# Nanobody edits against an NADH dehydrogenase assembly factor

The target is NADH dehydrogenase [ubiquinone] 1 alpha subcomplex assembly factor 3, in a bacterial version.

Target sequence: MKLHRQVGNLRHNLQSYDELGFVIDGQHYHGGVLLAQDLLLHPWGPTHAGLLDREDFQPLLAAIPEVVLLGTGRRQHLDVTLLRTLRDSGLTVEAMDSAAACRTYGILLAEDRQVAAALLPISA

Starting nanobody, with residues numbered sequentially along the chain: QVQLQESGGGLVQAGGSLRLSCAASGSISSDYSMTWYRQAPGKQREWVATMTSDGLIVYASSVEGRFTLSRDNAKNTVYLQMNSLKPEDTAVYYCNLYDERKSYWGQGTQVTVSS

Predicted starting complex, target first:
Amino acid sequence: MKLHRQVGNLRHNLQSYDELGFVIDGQHYHGGVLLAQDLLLHPWGPTHAGLLDREDFQPLLAAIPEVVLLGTGRRQHLDVTLLRTLRDSGLTVEAMDSAAACRTYGILLAEDRQVAAALLPISA
Amino acid sequence: QVQLQESGGGLVQAGGSLRLSCAASGSISSDYSMTWYRQAPGKQREWVATMTSDGLIVYASSVEGRFTLSRDNAKNTVYLQMNSLKPEDTAVYYCNLYDERKSYWGQGTQVTVSS
Repeated sequence: MKLHRQVGNLRHNLQSYDELGFVIDGQHYHGGVLLAQDLLLHPWGPTHAGLLDREDFQPLLAAIPEVVLLGTGRRQHLDVTLLRTLRDSGLTVEAMDSAAACRTYGILLAEDRQVAAALLPISA
Repeated sequence: QVQLQESGGGLVQAGGSLRLSCAASGSISSDYSMTWYRQAPGKQREWVATMTSDGLIVYASSVEGRFTLSRDNAKNTVYLQMNSLKPEDTAVYYCNLYDERKSYWGQGTQVTVSS
């Protein structure tokens, strides 16, 4: 899926995604990625959304974003206990399937919001 | 084109210390971030610590309190001071520099902690 071009001069341009990864600023990343202002972590995350834990989000604690978009792979995976733990640490996390996360990231970035994206590939 | 060189690895007894260096050469901005990863044999590469472009530092829980990142901007070098080393810290340590939307990797340096 190719996403519409988003204007975000100081932020990652998430251009497209496929089953195995993401195209960000002209580069293809195989597997999971963590995107924040001036930060791209790859590899990131486990092989499956059910293995996510608080440690996976630790890098974001250095500079808390307004919201974290969590792409859990092909399907939404809601772990209410994890999300509550993250909120207690100051992270507001919105979990959704990875395609929805990519689209929402583009929308929020276009609105100049302080968004981070924690993305597992669709194959996850 | 940026090149990274890790150094400072070696063999050390449990409880000992090592200091790893990651020196960047080439054209980098003043706003890079730097991350250490490690990879033990047969395991996935694991995040260790990140210094953001603003100089903020975050550590993995397994190393917090034992490892310390620092930066020497005049030398474009980041250091990982590793204290109270344990056998489970045995891995190849890689530095990653993220600058101007590009990611760069070093070749890695071996750390071996004997019991």

Every structure, contact and ranking below was computed; no binding experiment stands behind any of them.

## The CDR loops around D38, L39 and D25

The first mutant combined S33T in CDR1, T52L in CDR2 and R101G in CDR3, and it outperformed the starting design in silico. T33 kept the side-chain H-bond that S33 had made to the backbone of target D38. At position 52, threonine had only grazed A62, while leucine settled against L39. R101 had the most to lose: its salt bridge with D25 and its H-bond to the backbone of R11 both vanished, leaving G101 with slight contact to D25 and Q27. Binder W47 also gained contact with L41. The added apolar contact may have outweighed the lost charge pair, but the three edits were tested only as a set. All three passed into the reference.

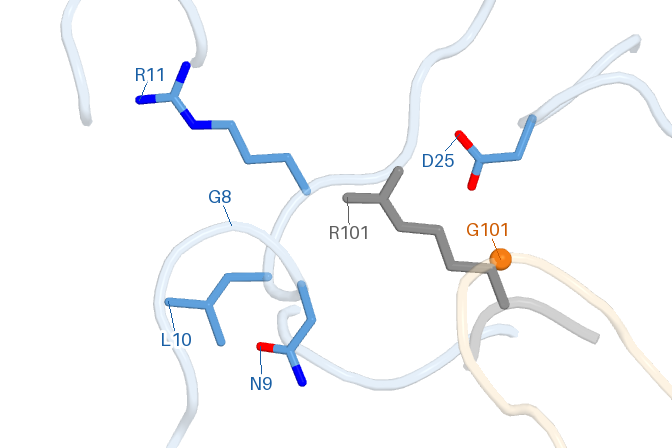
Close-up of R101G near target residues R11 and D25, with the old side chain in gray, the new one in orange and the target's residues in blue. The close-ups each come from a single predicted structure, whose polar contacts are dashed; only those that persist from model to model count as bonds in the text.

Next came S53N+D54G, two neighbours in CDR2. This mutant underperformed the reference in silico. S53 had lain against D38 and made an H-bond to it through its side chain; N53 stayed against D38 but lost the bond. Residue 54 had no steady target contact before or after. The missing H-bond is a likely reason, though glycine's extra backbone freedom at 54 can't be ruled out. The reference kept S53 and D54.

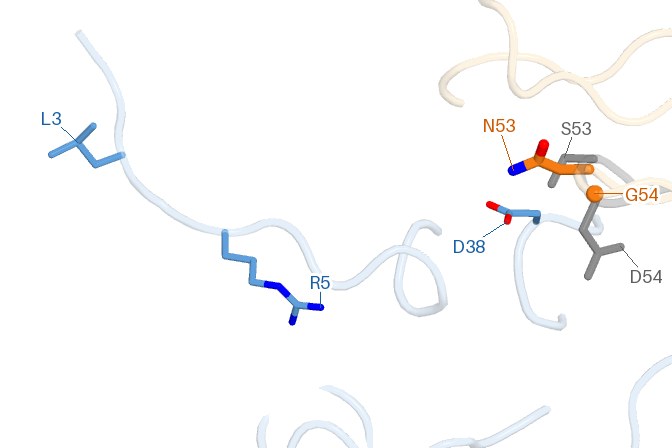
Close-up of S53N and D54G near target residues R5 and D38.

D54Y+K102R changed one residue in CDR2 and one in CDR3, and fell far below the reference in silico. D54 had touched nothing steadily, and K102 had only brushed Q27. The model couldn't place this mutant reliably, so no new contacts can be read. The old contacts don't explain so large a drop; a bulky tyrosine in place of a small aspartate may have disturbed the loop, but the pair doesn't show which edit mattered. Neither was kept.

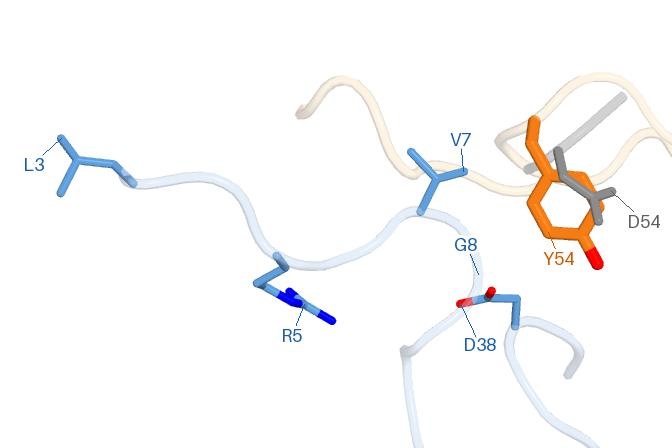
Close-up of D54Y near target residues R5, V7 and D38.

T50K was a single edit in CDR2, and it underperformed by a wide margin in silico. T50 had sat lightly beside target L39 and L41. With lysine there, the model no longer gave a dependable placement. A plausible reason is that a long, charged side chain is poorly suited to a spot lined by leucines. T50 stayed in the reference.

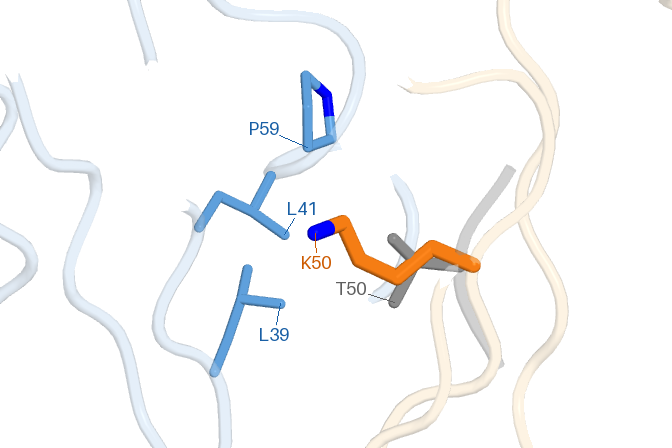
Close-up of T50K, laid onto the earlier design's pose, near target residues L39, L41 and P59.

## Y98 in CDR3, facing H12 and L40

Y98I, again a lone edit, underperformed in silico, and by a wide margin. Y98 had reached into the target from CDR3, lying against H12 and L40 and making side-chain H-bonds to H12 and D25. Isoleucine is also apolar, but it has neither the ring nor the hydroxyl. Since the mutant couldn't be placed with confidence, the contacts don't show which difference counted. Y98 remained.

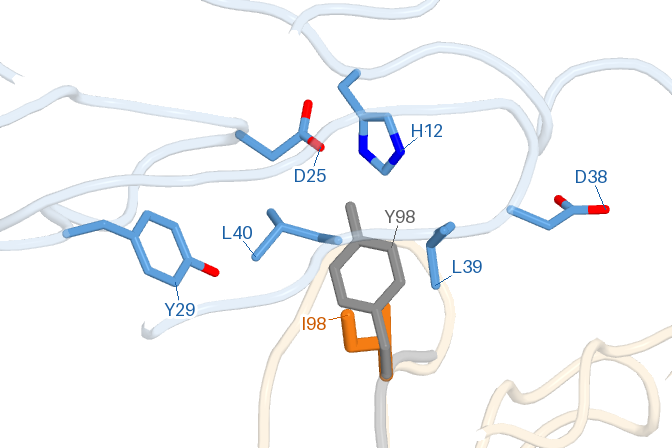
Close-up of Y98I, laid onto the earlier design's pose, near target residues H12, D25 and L40.

## CDR2 over A62 and the Q58–P59 stretch

With L56N, the mutant outperformed the reference in silico. L56 had rested on A62 through apolar contact alone. N56 kept that contact and added a side-chain H-bond to the backbone of A62, while neighbouring L52 came to touch A62 as well. Here a polar side chain probably suited the site because it could pair with exposed backbone. As the only edit, L56N can take the credit, and it joined the reference.

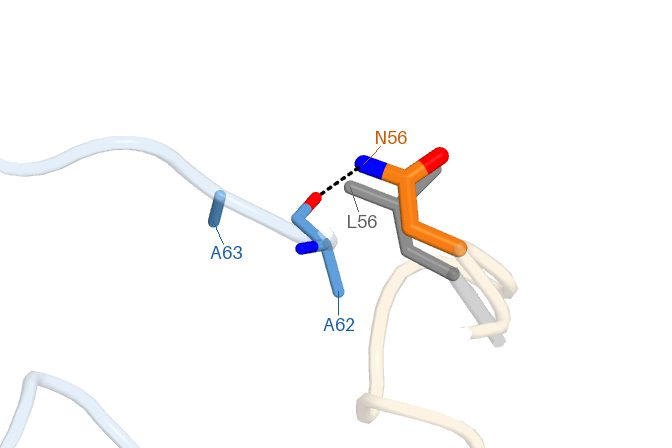
Close-up of L56N near target residues A62 and A63.

L52Y+V58L+Y98P changed two CDR2 positions and one in CDR3, and the result was far worse than the reference in silico. L52 had lain on L39 and A62, V58 on Q58, P59 and A62, and Y98 on H12, D38, L39 and L40, with an H-bond to H12. None of the replacements could be placed reliably. Proline restricts the backbone, which may have reshaped CDR3, but the blame can't be divided among three edits. The reference was unchanged.

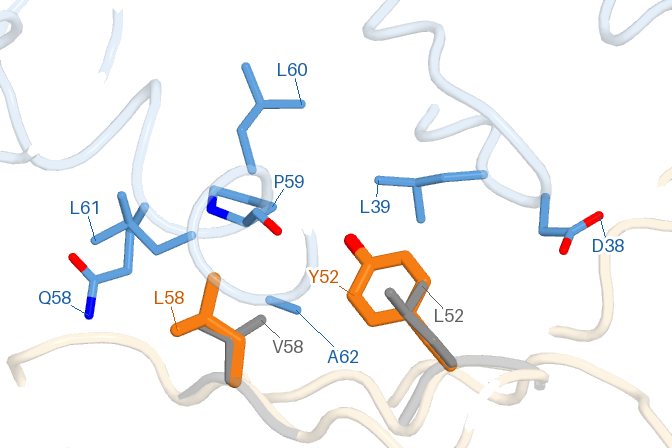
Close-up of L52Y and V58L, laid onto the earlier design's pose, near target residues L39, Q58, P59 and A62.

## CDR3 against Y29, L39 and L40

Y98L, tested alone, performed on a par with the reference in silico. Leucine gave up the H-bond to H12 and the contact with D38, but still lay against H12, L39 and L40. The apolar contact may therefore matter more here than the hydroxyl. That also suggests the isoleucine mutant failed for some reason other than the lost H-bond, perhaps its different branching. With no gain to carry forward, Y98 stayed.

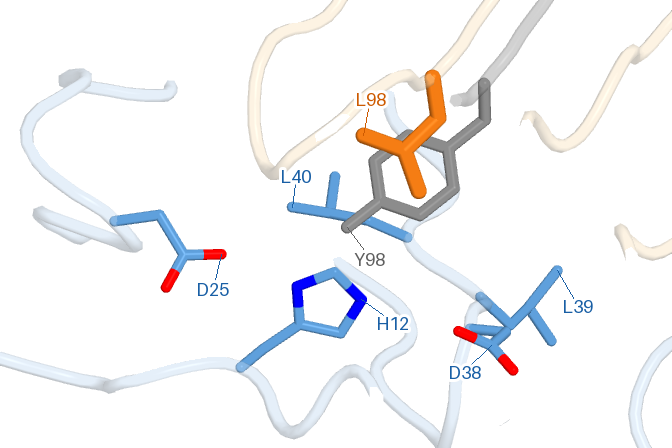
Close-up of Y98L near target residues H12, D38, L39 and L40.

D31L+S103L paired an edit in CDR1 with one in CDR3, and the mutant outperformed the reference in silico. Neither original residue had touched the target steadily. L31 made only slight contact with Q6, whereas L103 settled against Y29 and L40. Binder Y37 also gained a side-chain H-bond to the backbone of P43. The new apolar contact at 103 is the likelier contributor, but the edits weren't separated. Both entered the reference.

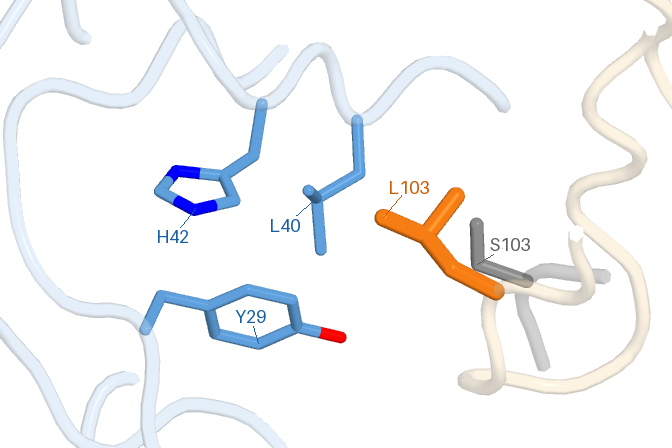
Close-up of S103L near target residues Y29 and L40.

T35Y+Y98K, one edit in CDR1 and one in CDR3, fell far short of the reference in silico. T35 had sat against L41, and Y98 against H12, D38, L39 and L40. The model gave no trustworthy position for either replacement. Lysine would put a positive charge beside leucines, and tyrosine is much larger than threonine; either could have hurt, and the pair leaves that open. Both edits were dropped.

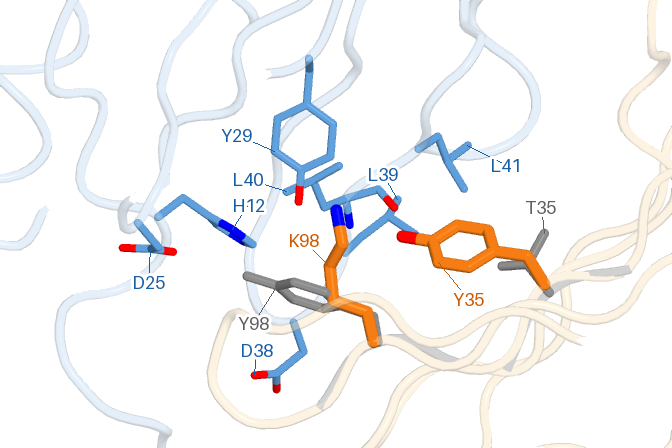
Close-up of Y98K and T35Y, laid onto the earlier design's pose, near target residues H12, L39, L40 and L41.

S53G+G101I, in CDR2 and CDR3, also underperformed by a wide margin in silico. G53 has no side chain with which to make the H-bond S53 had made to D38. I101 found no steady partner, although G101 had at least skimmed D25. The whole binder shifted, and L103 lost its contact with Y29. The lost H-bond may have contributed, but the shift blurs the cause. S53 and G101 were retained.

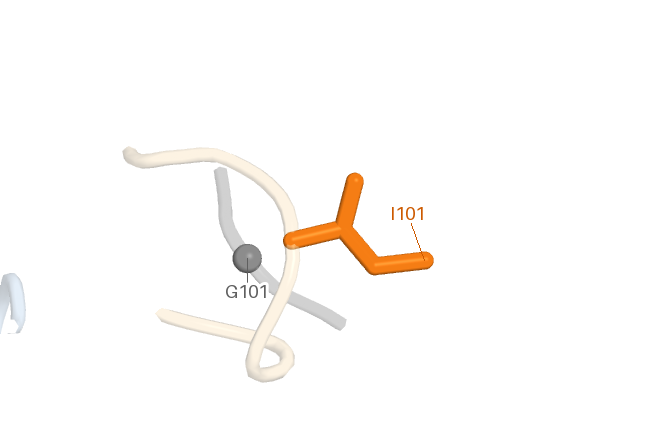
Close-up of G101I, with the old binder laid onto the new pose and no target residue close enough to be drawn.

L52Y+L103P placed one edit in CDR2 and one in CDR3, and in silico it did far worse than the reference. L52 had covered L39 and A62; L103 had covered Y29 and L40. No reliable pose came back, so the fate of those contacts is unknown. Proline's rigidity and tyrosine's bulk are both possible reasons. The two leucines stayed.

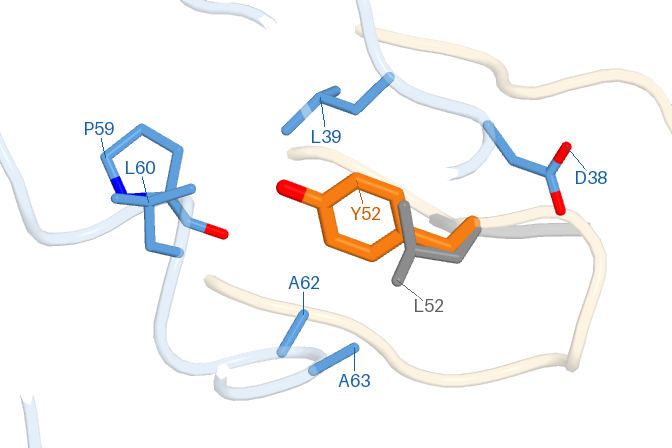
Close-up of L52Y, laid onto the earlier design's pose, near target residues L39, P59 and A62.

## CDR2 backbone contacts and the L41 side

Y59R+Y98L came out level with the reference in silico. Residue 59 bonds to Q58 through its own backbone, and R59 kept that bond, which probably explains why so different a side chain was tolerated. L98 again held H12, L39 and L40 without the H-bond to H12. N56 lost its H-bond to the backbone of A62, yet the predicted ranking barely moved. The reference stood.

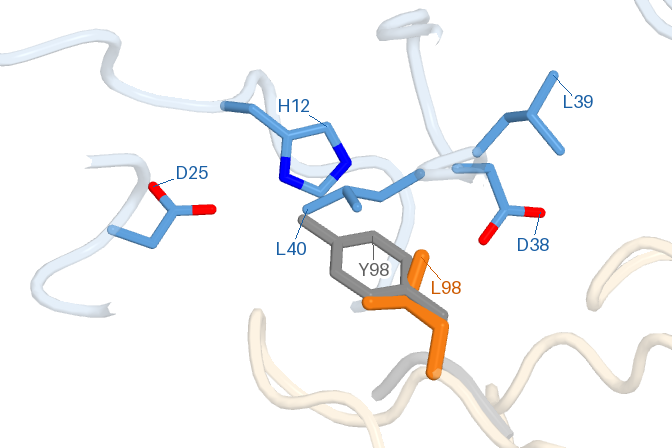
Close-up of Y98L, from the mutant that also carries Y59R, near target residues H12, D38, L39 and L40.

T50L+V58I enlarged two apolar contacts in CDR2, and the mutant underperformed the reference in silico. L50 lay against L41 and P59, where T50 had only grazed L39 and L41. I58 kept V58's contacts with Q58, P59 and A62 and added L61. Y37 gained contact with H42 and S61 an H-bond to Q58, but Y37 lost its H-bond to the backbone of P43. On balance the contacts grew, so they don't explain the drop; slight crowding is possible. T50 and V58 were kept.

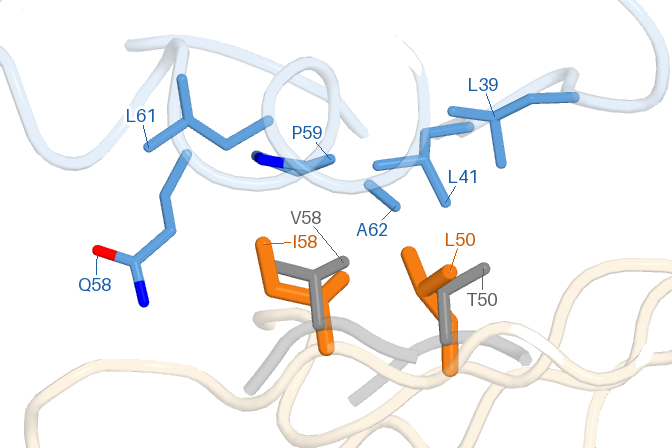
Close-up of V58I and T50L near target residues L41, P59, L61 and A62.

N56V+E100S+L103S touched CDR2 once and CDR3 twice, and it underperformed by a wide margin in silico. V56 still rested on A62 but couldn't make N56's side-chain H-bond to the backbone there. E100 had barely met N9, and S100 met nothing steadily. S103 kept only faint contact with Q27 and Y29. Y37 also lost its H-bond to the backbone of P43, and Y98 its contact with D38. Loss of apolar cover at 103 is one plausible reason among several. None of the edits was adopted.

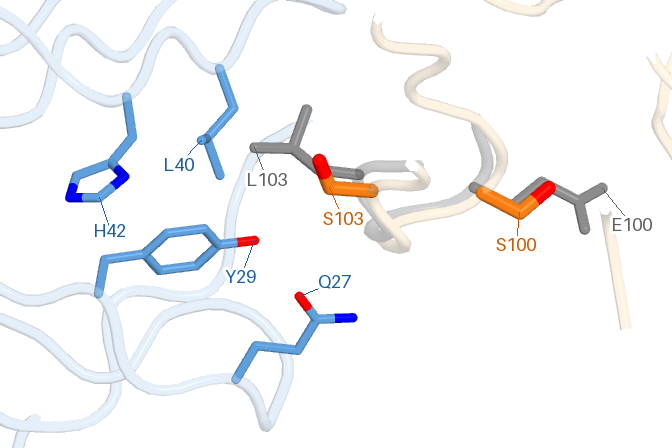
Close-up of L103S and E100S near target residues Q27, Y29 and L40.

## CDR1 beside H12 and D38

T33Y+I57Q, in CDR1 and CDR2, ended far below the reference in silico despite a wealth of new contacts. Y33 lay against H12, D38, L39 and L40, with H-bonds to H12 and the backbone of L40, and Y98 picked up L10 and an H-bond to D25. In exchange, the H-bond from T33 to the backbone of D38 disappeared, L52 left A62, and N56 lost its bond to the backbone there. Position 57 made only slight contact either way. The large tyrosine may have displaced the neighbouring loops, but the pair doesn't prove it. The reference kept T33 and I57.

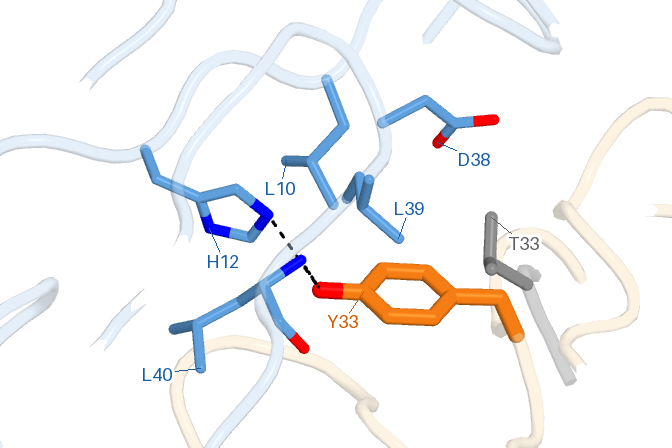
Close-up of T33Y near target residues H12, D38, L39 and L40.

## The whole interface

The best design overall was the D31L+S103L mutant, which also carried S33T, T52L, R101G and L56N. It outperformed the starting design by a wide margin in silico, with a confidently predicted interface.

Best design: QVQLQESGGGLVQAGGSLRLSCAASGSISSLYTMTWYRQAPGKQREWVATMLSDGNIVYASSVEGRFTLSRDNAKNTVYLQMNSLKPEDTAVYYCNLYDEGKLYWGQGTQVTVSS

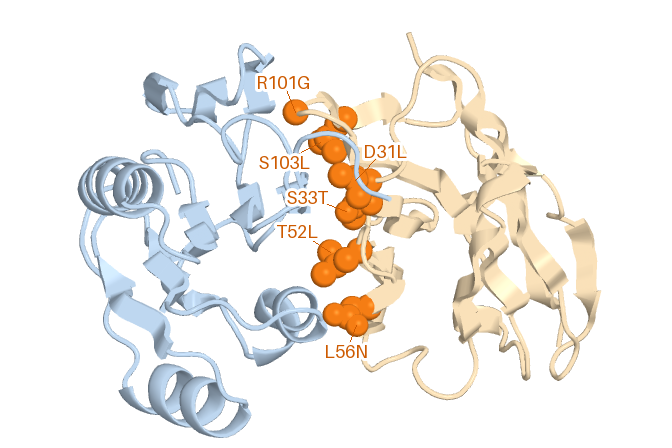
The whole final complex, with the target in pale blue, the binder in pale orange and the side chains that differ from the start shown as orange spheres.

## What this target wants from a binder

The predictions favor an apolar centre over L39, L40 and L41. Leucine at 52 and 103 suits it, though both arrived alongside other edits. Position 98 accepts tyrosine or leucine about equally. Isoleucine there did far worse on its own, while lysine and proline appeared only in failing combinations. Apolar character alone is therefore not enough; shape seems to count too.

Around that centre, small polar side chains that reach the target are favored. Asparagine at 56 is the clearest case, since it was tested alone. Serine at 53, bonded to D38, and threonine at 33, bonded to that residue's backbone, also look worth keeping, although their replacements were tested only in company.

The predictions advise against lysine at 50, and they give no support for larger side chains at 33, 35 or 58, with the doubt that combined edits bring. Position 59 tolerated arginine, probably because its contact runs through the backbone. Y37, R45, W47, S61 and W105 hold the H42–P43 and E55–P59 regions in the model; they were never varied, so keeping them is a cautious choice rather than a tested one. Finally, more contacts did not guarantee a better prediction: a new side chain has to fit without costing its neighbours theirs.